The binder covers a largely polar surface of arsenate reductase from an alphaproteobacterium, an enzyme that reduces arsenate to arsenite. Asparagines, threonines, a glutamine and two aspartates make up most of this patch, with a few hydrophobic side chains among them. The binder is a minibinder of 65 residues, and its two helices both touch the target. Everything said here about structure or binding strength was computed by a prediction model; none of it was measured at the bench.

Target sequence: MINIYGLKNCDSCRKAIKWLNDNNHSYEFFDFKKNSITKDKIKEWLKVHGIDKILNKKSTTWRQLDQNLRDNYESDALTILENFPTLIKRPFWEINSKTLKTLEPGFLDEQKKYLEELKK

Starting binder sequence: NNYYQKYYYNKYKKIIISLNRIIQKLTDKDEAQGAGGEAGRRRRRMRRRVRRRIRRASRLQRRFQ

Folding the sequences together gives this model.
Amino acid sequence: MINIYGLKNCDSCRKAIKWLNDNNHSYEFFDFKKNSITKDKIKEWLKVHGIDKILNKKSTTWRQLDQNLRDNYESDALTILENFPTLIKRPFWEINSKTLKTLEPGFLDEQKKYLEELKK
Amino acid sequence: NNYYQKYYYNKYKKIIISLNRIIQKLTDKDEAQGAGGEAGRRRRRMRRRVRRRIRRASRLQRRFQ
């Protein structure tokens, strides 16, 4: 079971959902603005990928954060992502409710290849 | 590792986070409703006020770091 986290108005998320539908994948979509993500799940995500693979520094949310929060993002990773989930790179993936080191956030050829391999 | 420095540093961190969440909510409303018009102008004024409070909290936080 593929879980995809993101925002409905995110271009990468829309492309990913279209691709999943076109390739007959079963999935469930979770909108970051409508679904709270538990602290334990964010801890798991950070343990698997690390903050630098998860953090979206290109977002408006990042640009609006106070400089002290931005300067200390590594030590404050859990707190920042818990309070500002739009900082999480999208789409974010889980297979059977677990994120995998081999399935990094984003929607590039790497993710497409891995998701196609799961069909087999 | 001064206990009072760590305590007040974390206190101001929580205040800064709370104020940044208000900024995020105002920004989310601009995305949902458009940034123009009188409602958009009011949200920009409010963001300016909140940002001034953030800057003050940040200065105070730095005194404990």

On the target, helices supply T60, T61, Q64, N68, L69, N72, D76, T79, N83 and T86, while loops supply K33, L65, D66 and F84. Helix 1 of the binder made most of the modelled contacts. Its I16 and I17 rested on the greasy part of the patch, I16 against target D66 and L69, and I17 against L69, N83 and F84. Around them lay polar contacts: binder Y9 with target N72, K13 with D76, N20 with the backbone of Q64 and D66, R21 with N83, Q24 with T61, T27 with Q64, and D28 with K33. Binder I23 also lay against Q64. Helix 2 added I54 and S58 at target D66, and Q61 and R62 at N68. This design was the first baseline.

The substitution E31P, near the end of binder helix 1, gave a variant with lower predicted affinity than the baseline. E31 had made only a glancing contact with target K33, and P31 made no lasting contact with the target at all. Elsewhere, binder Q24 gained a hydrogen bond to target T86 but no longer packed against T61. A likely reason for the loss is charge: glutamate is negative and suits a neighboring lysine, whereas proline is neutral. The baseline stayed as it was.

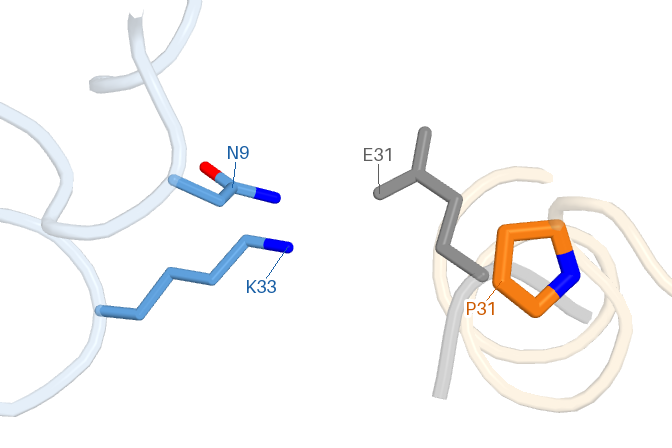
E31P on the binder, with target residues N9 and K33; the old side chain is gray, the new one orange and the target blue. Throughout, dashed lines are the polar contacts of just the one model drawn; the discussion ignores those that don't recur across predictions.

K13Q changed a residue in the first half of helix 1, facing target D76. Predicted binding was improved. K13 had formed a salt bridge with D76; Q13 gave up the charge but kept a hydrogen bond to the same aspartate. Binder Y9 also gained a hydrogen bond to D76, and Q24 again exchanged its packing on T61 for a hydrogen bond to T86. That Q24 shift had also accompanied the weaker E31P, so it is a poor explanation by itself. The gain may instead reflect D76 being shared by two neutral polar side chains, Q13 and Y9. The variant with Q13 became the new baseline.

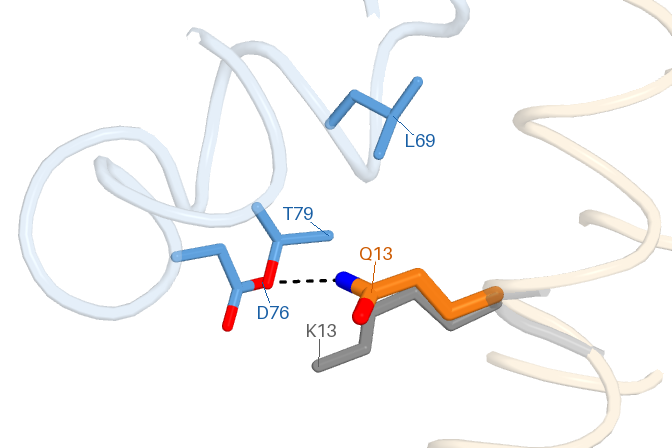
K13Q on the binder, with target residues L69, D76 and T79.

In Q61V the substitution was on helix 2, where Q61 hydrogen-bonded to target N68. The variant is expected to be a much weaker binder than the baseline. The model settled on no placement it could trust, so the contacts of V61 cannot be described. What is certain is that valine's side chain is purely hydrocarbon and cannot replace glutamine's hydrogen bond, which probably matters beside a polar asparagine. Q61 was kept.

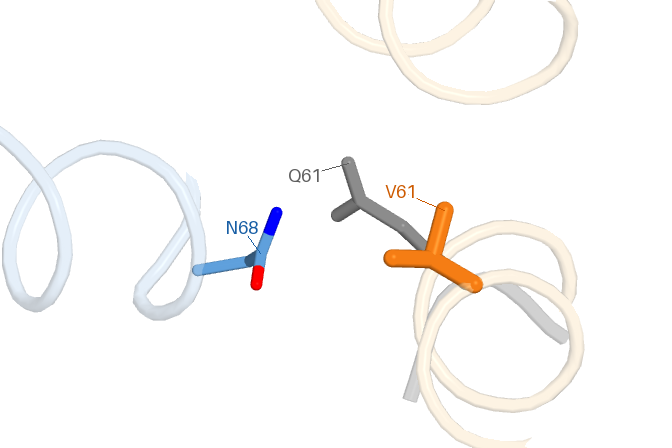
Q61V on the binder, with target residue N68.

R21M fell on helix 1, at a position that reaches target N83 and F84. Predicted affinity was much lower. In the baseline, R21 hydrogen-bonded to N83 and packed against F84. Methionine is also long, but it is uncharged and much less polar, and no reliable pose emerged for it. The loss of arginine's positive charge and polarity is a reasonable suspect, though without a trusted pose it remains an inference. The baseline kept R21.

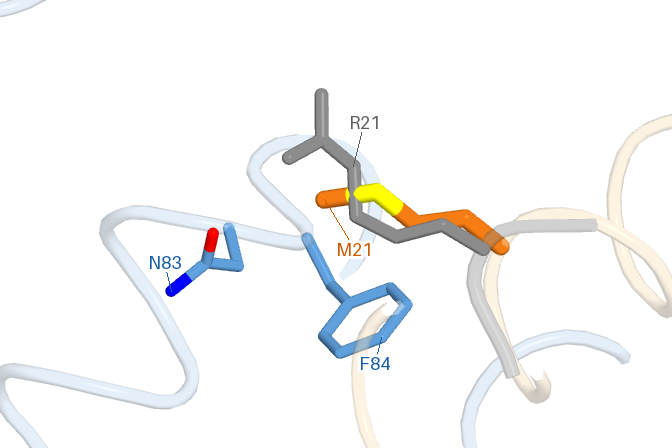
R21M on the binder, with target residues N83 and F84.

R21Y put an aromatic side chain at the same position. Here too, predicted binding was greatly reduced relative to the baseline. Tyrosine has a hydroxyl group that can hydrogen-bond and a ring that might in principle suit F84, yet the model could not place the variant with confidence. Since tyrosine, like methionine, lacks a positive charge, the two results together suggest that the charge at position 21 is worth keeping. R21 remained in the baseline.

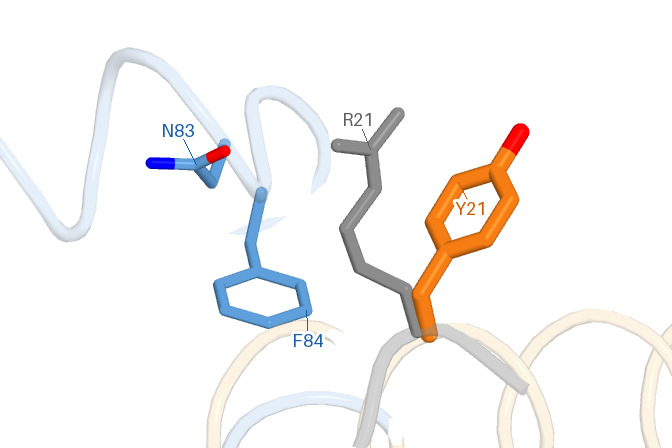
R21Y on the binder, with target residues N83 and F84.

I23M exchanged one hydrophobic side chain for another in the middle of helix 1. The variant is expected to be a weaker binder than the baseline, by a clear but not drastic margin. I23 had packed against target Q64, and M23 only grazed it. Both side chains are greasy, so polarity is not the issue; the difference probably lies in shape, with the branched isoleucine filling the space beside Q64 better than the slender methionine. The baseline was unchanged.

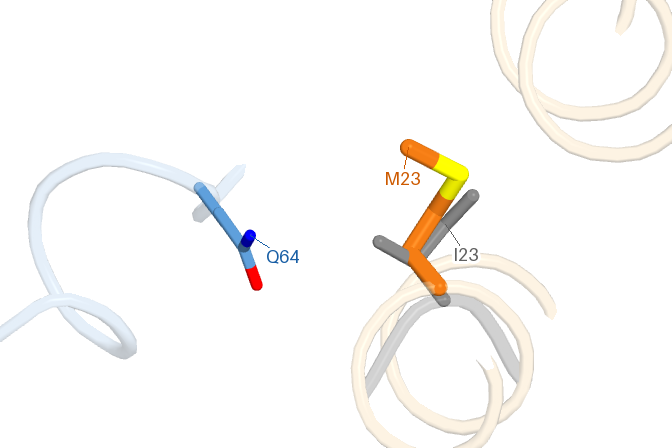
I23M on the binder, with target residue Q64.

I17W enlarged a side chain at the heart of helix 1's hydrophobic contact. Predicted affinity dropped sharply. I17 had packed against target L69, N83 and F84, all at once. Tryptophan is hydrophobic too, but far bulkier, and the model found no pose for the variant that it held with confidence. A plausible reading is that the space filled by isoleucine is too small for a large aromatic ring. I17 was retained.

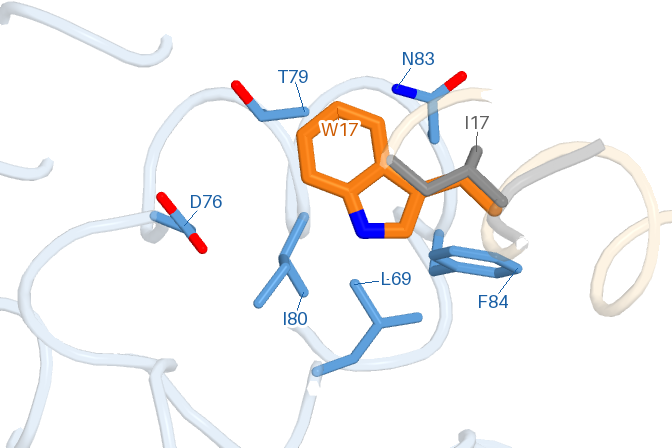
I17W on the binder, laid onto the earlier design's pose, with target residues L69, D76, T79, I80, N83 and F84.

Q65R altered the binder's last residue, in the loop after helix 2. Predicted binding was far weaker than the baseline's. The contacts involved were small: Q65 had lightly brushed target N68 and N72, and R65 held no steady contact. Losing so little does not account for so large a drop. The substitution also adds a positive charge, but nothing in the modelled contacts shows that charge doing harm, so the cause is best left open. The baseline kept Q65.

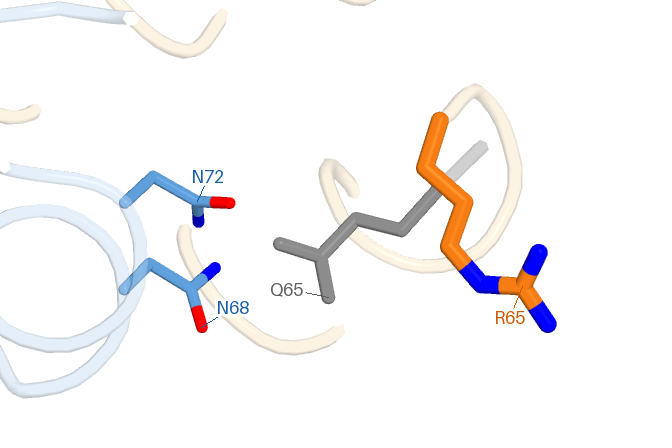
Q65R on the binder, with target residues N68 and N72.

N20V replaced a polar residue in the middle of helix 1 with a hydrophobic one. The result was a much lower predicted affinity. N20 used its side chain to hydrogen-bond to the backbone of target Q64 and D66, and it also packed against L65 and F84. Valine can pack but cannot form those hydrogen bonds, and the model offered no dependable pose. Placing a greasy side chain among polar backbone groups may be part of the trouble, but the contacts of V20 are unknown. N20 stayed in the baseline.

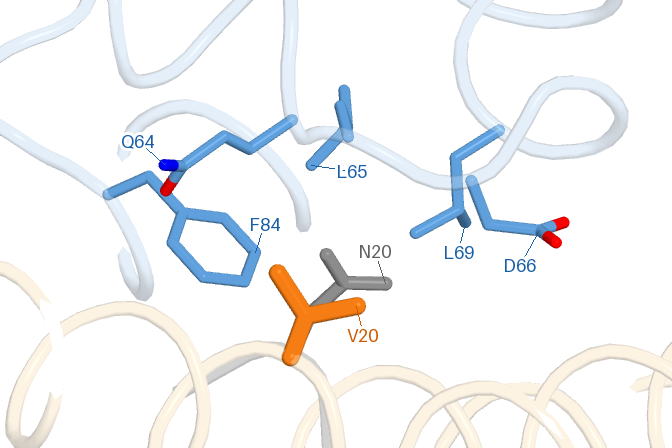
N20V on the binder, with target residues Q64, L65, D66, L69 and F84.

With R21K, one positively charged side chain took the place of another on helix 1. Predicted binding was improved over the baseline. K21 kept the hydrogen bond to target N83 and the packing on F84, and it now packed against N83 as well. Lysine retains the charge that methionine and tyrosine lacked, and its slimmer end may allow the closer fit against N83. This variant, carrying both Q13 and K21, became the new baseline.

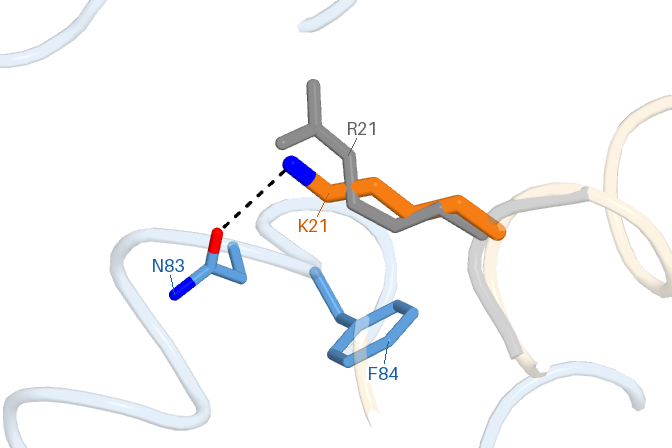
R21K on the binder, with target residues N83 and F84.

N20G removed the side chain at position 20 almost entirely. Predicted binding was about the same as the baseline's. On paper the loss looks serious: the hydrogen bonds to the backbone of target Q64 and D66 disappeared, as did the packing on L65, leaving only a light touch on F84. Binder S58, on helix 2, gained a hydrogen bond to target N68, which may have made up for some of this. The result also revises the reading of N20V: losing asparagine's hydrogen bonds cannot alone explain that variant's large drop, so the valine side chain itself was probably unwelcome. With no gain, the baseline stayed.

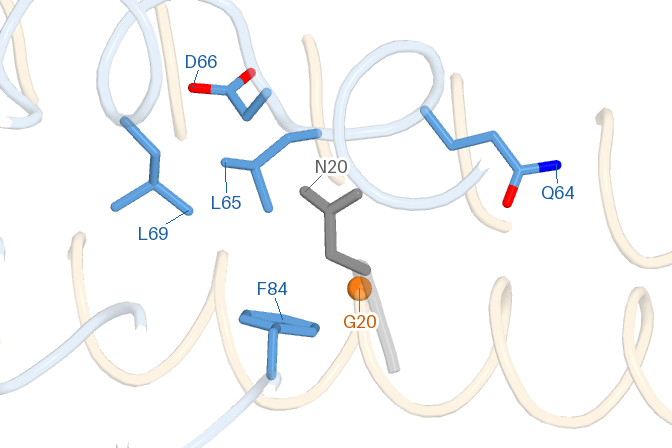
N20G on the binder, with target residues Q64, L65, D66, L69 and F84.

I17T returned to the central hydrophobic position, this time with a smaller side chain that carries a hydroxyl group. The variant is expected to bind far more weakly than the baseline. I17 had packed on target L69, N83 and F84; for T17 the model reached no placement worth trusting. Threonine is branched like isoleucine but shorter and more polar, so it probably offers too little greasy surface to L69 and F84. Taken with I17W, this suggests that position 17 needs a side chain that is both hydrophobic and of moderate size. I17 was kept.

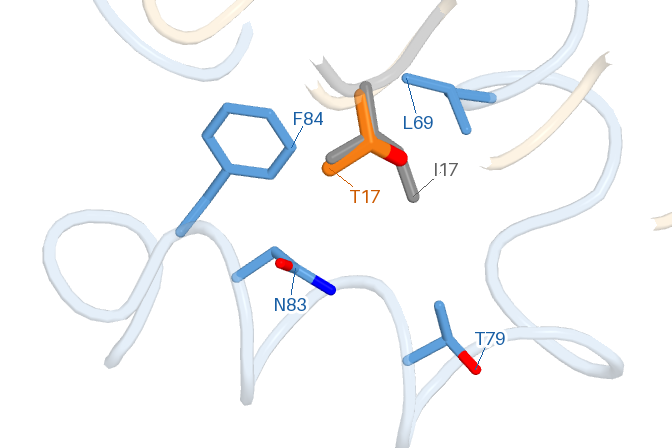
I17T on the binder, laid onto the earlier design's pose, with target residues L69, T79, N83 and F84.

F64V changed the next-to-last residue, at the end of helix 2. Predicted affinity was essentially unchanged. Neither F64 nor V64 made a steady contact with the target, so a neutral result is what the model's contacts would lead one to expect. An exposed aromatic ring can look like a binding residue in a sequence, but here it did no visible work at the interface. The baseline kept F64.

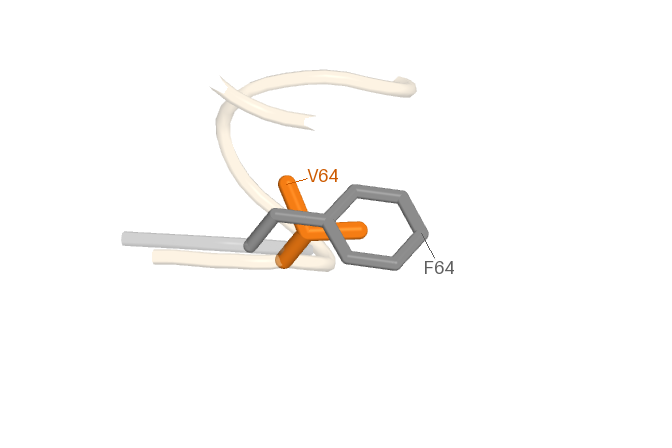
F64V on the binder; no target residue lies close enough to be drawn.

D28A removed an acidic side chain toward the end of helix 1. Predicted binding was reduced, plainly though not drastically. D28 had formed a salt bridge with target K33, and A28 made no steady contact. The simplest inference is that a negative charge opposite K33 helps, which also agrees with the weaker prediction for E31P, where another acid near the same lysine was lost. The baseline kept D28.

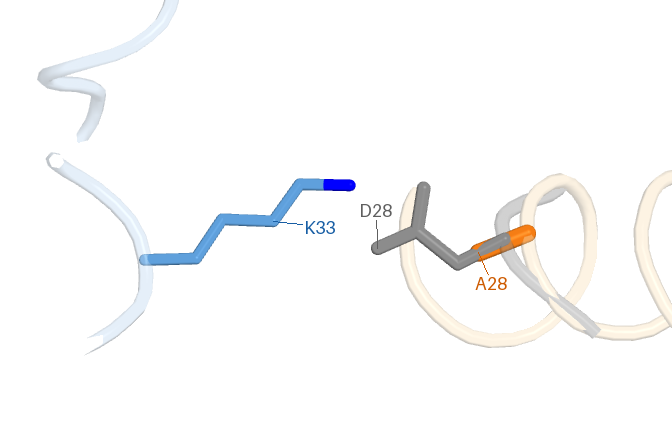
D28A on the binder, with target residue K33.

R42E reversed a charge in the arginine-rich start of helix 2. Predicted binding was about equal to the baseline's. R42 had no steady contact with the target, and neither did E42. Even a full swap from positive to negative seems to matter little at this distance from the interface. The baseline was left alone.

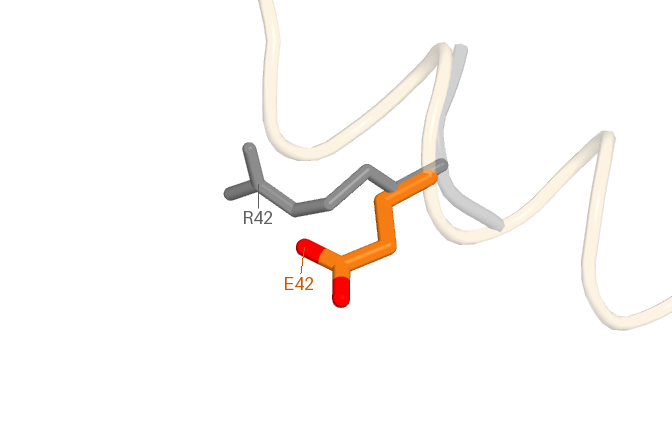
R42E on the binder; no target residue lies close enough to be drawn.

R62A shortened a side chain on helix 2, next to Q61. Predicted affinity was much lower than the baseline's. R62 had hydrogen-bonded to target N68, while A62 only skimmed it. Alanine is small and nonpolar, so it cannot replace that hydrogen bond. This agrees with the large loss seen for Q61V, whose original side chain bonded to the same asparagine. R62 remained in place.

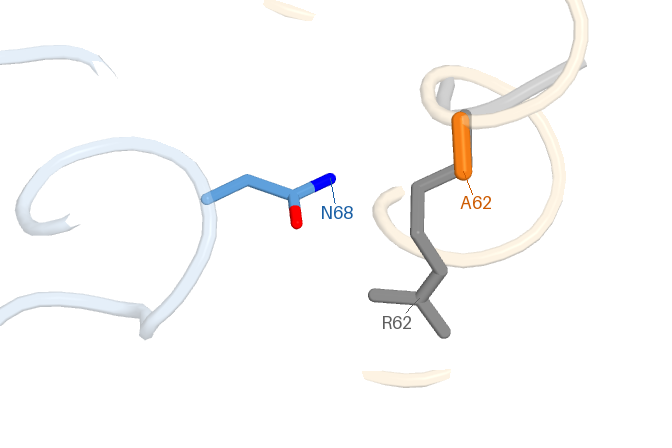
R62A on the binder, with target residue N68.

N20K put a long, positively charged side chain at position 20. Predicted binding was much weaker. As before, the baseline's N20 hydrogen-bonded to the backbone of target Q64 and D66 and packed on L65 and F84, whereas the model gave no pose for K20 that deserved confidence. Because glycine had been tolerated here, the harm more likely comes from what lysine adds, its length and charge, than from the missing asparagine alone. The baseline kept N20.

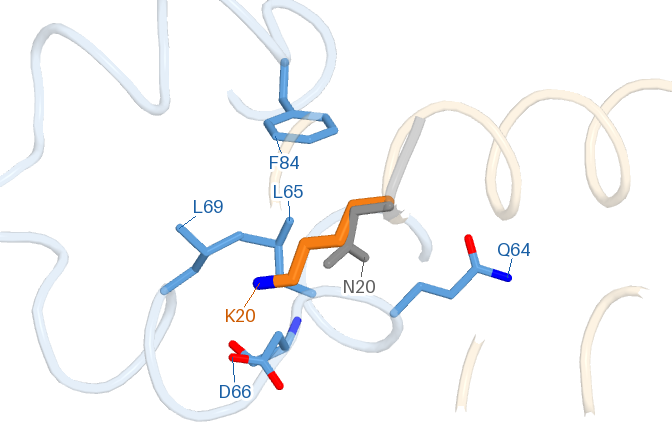
N20K on the binder, laid onto the earlier design's pose, with target residues Q64, L65, D66, L69 and F84.

K21I substituted a hydrophobic side chain for the lysine already carried forward. It is expected to be a far weaker binder than the baseline. K21 had hydrogen-bonded to target N83 and packed on N83 and F84. In the variant the binder settled differently on the target, and I21 packed against L69, T79 and N83 with no hydrogen bond. More greasy contact did not rescue the prediction. Isoleucine joins methionine and tyrosine as an uncharged side chain that did poorly here, which strengthens the case for a positive charge. K21 stayed.

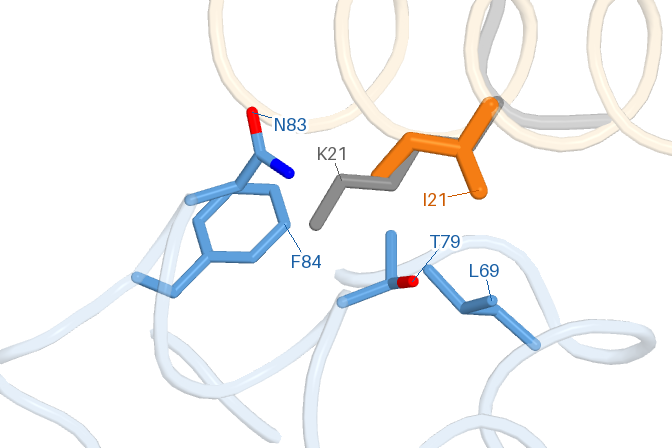
K21I on the binder, with the old binder laid onto the new pose, and target residues L69, T79, N83 and F84.

T27D introduced a negative charge on helix 1, beside D28. Predicted binding was much reduced. T27 had both hydrogen-bonded to target Q64 and packed against it; the model reached no firm pose for D27. Aspartate is close to threonine in size and can also hydrogen-bond, so the added charge is the likelier problem, perhaps because Q64 is neutral and offers no opposite charge to meet it. The baseline kept T27.

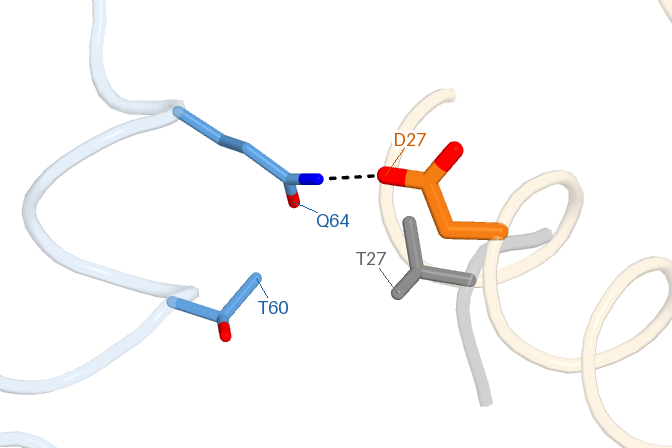
T27D on the binder, with target residues T60 and Q64.

The best design overall was therefore the starting binder carrying K13Q+R21K. It is predicted to bind far more strongly than the starting design, with an interface the model places confidently. Each substitution improved the prediction when it was introduced, R21K with Q13 already present.

Final binder sequence: NNYYQKYYYNKYQKIIISLNKIIQKLTDKDEAQGAGGEAGRRRRRMRRRVRRRIRRASRLQRRFQ

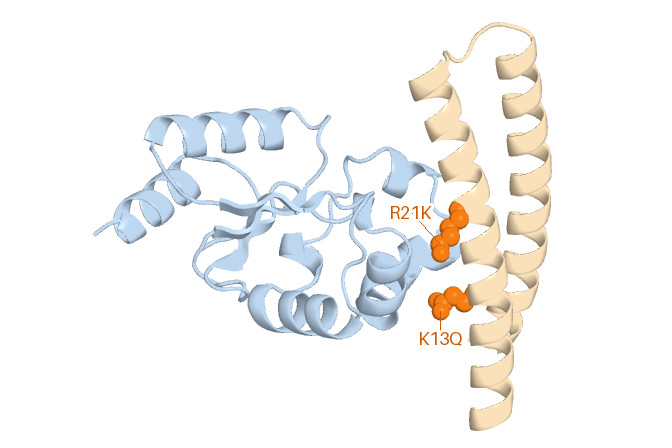
The whole final complex, with the target in pale blue, the binder in pale orange and the side chains at positions 13 and 21, which differ from the start, as orange spheres.

The predictions favor a binder that meets this target with a small hydrophobic center inside a ring of well-matched polar contacts. The center is position 17, which faces target L69, N83 and F84 and seems to need a medium-sized hydrophobic side chain: both the bulky tryptophan and the more polar threonine fared badly. Position 23, against Q64, favors isoleucine over methionine. I16 and I54 also pack on the target, but neither was varied, so their importance is untested.

Around that center, side chains should match their partners. Position 21, near N83 and F84, favors a positive charge, with lysine predicted better than arginine and three uncharged replacements much worse. Position 13 favors neutral glutamine over lysine opposite D76, a reminder that a salt bridge is not always the best answer to an acid. Near K33, an acid at position 28 is favored, and keeping E31 is the safer choice. On helix 2, Q61 and R62 both hydrogen-bond to N68, and replacing either with a small nonpolar residue was costly. T27 suits Q64, and a negative charge there is best avoided.

Position 20 calls for more caution. Asparagine and glycine were predicted to be equivalent, while valine and lysine were much worse, so the lesson is to avoid an ill-suited side chain, not to insist on the hydrogen bonds. Q65 is also best left alone, although its contacts do not show why. Positions 42 and 64, which do not touch the target, accepted the one substitution tried at each and are more promising places for changes made for other reasons.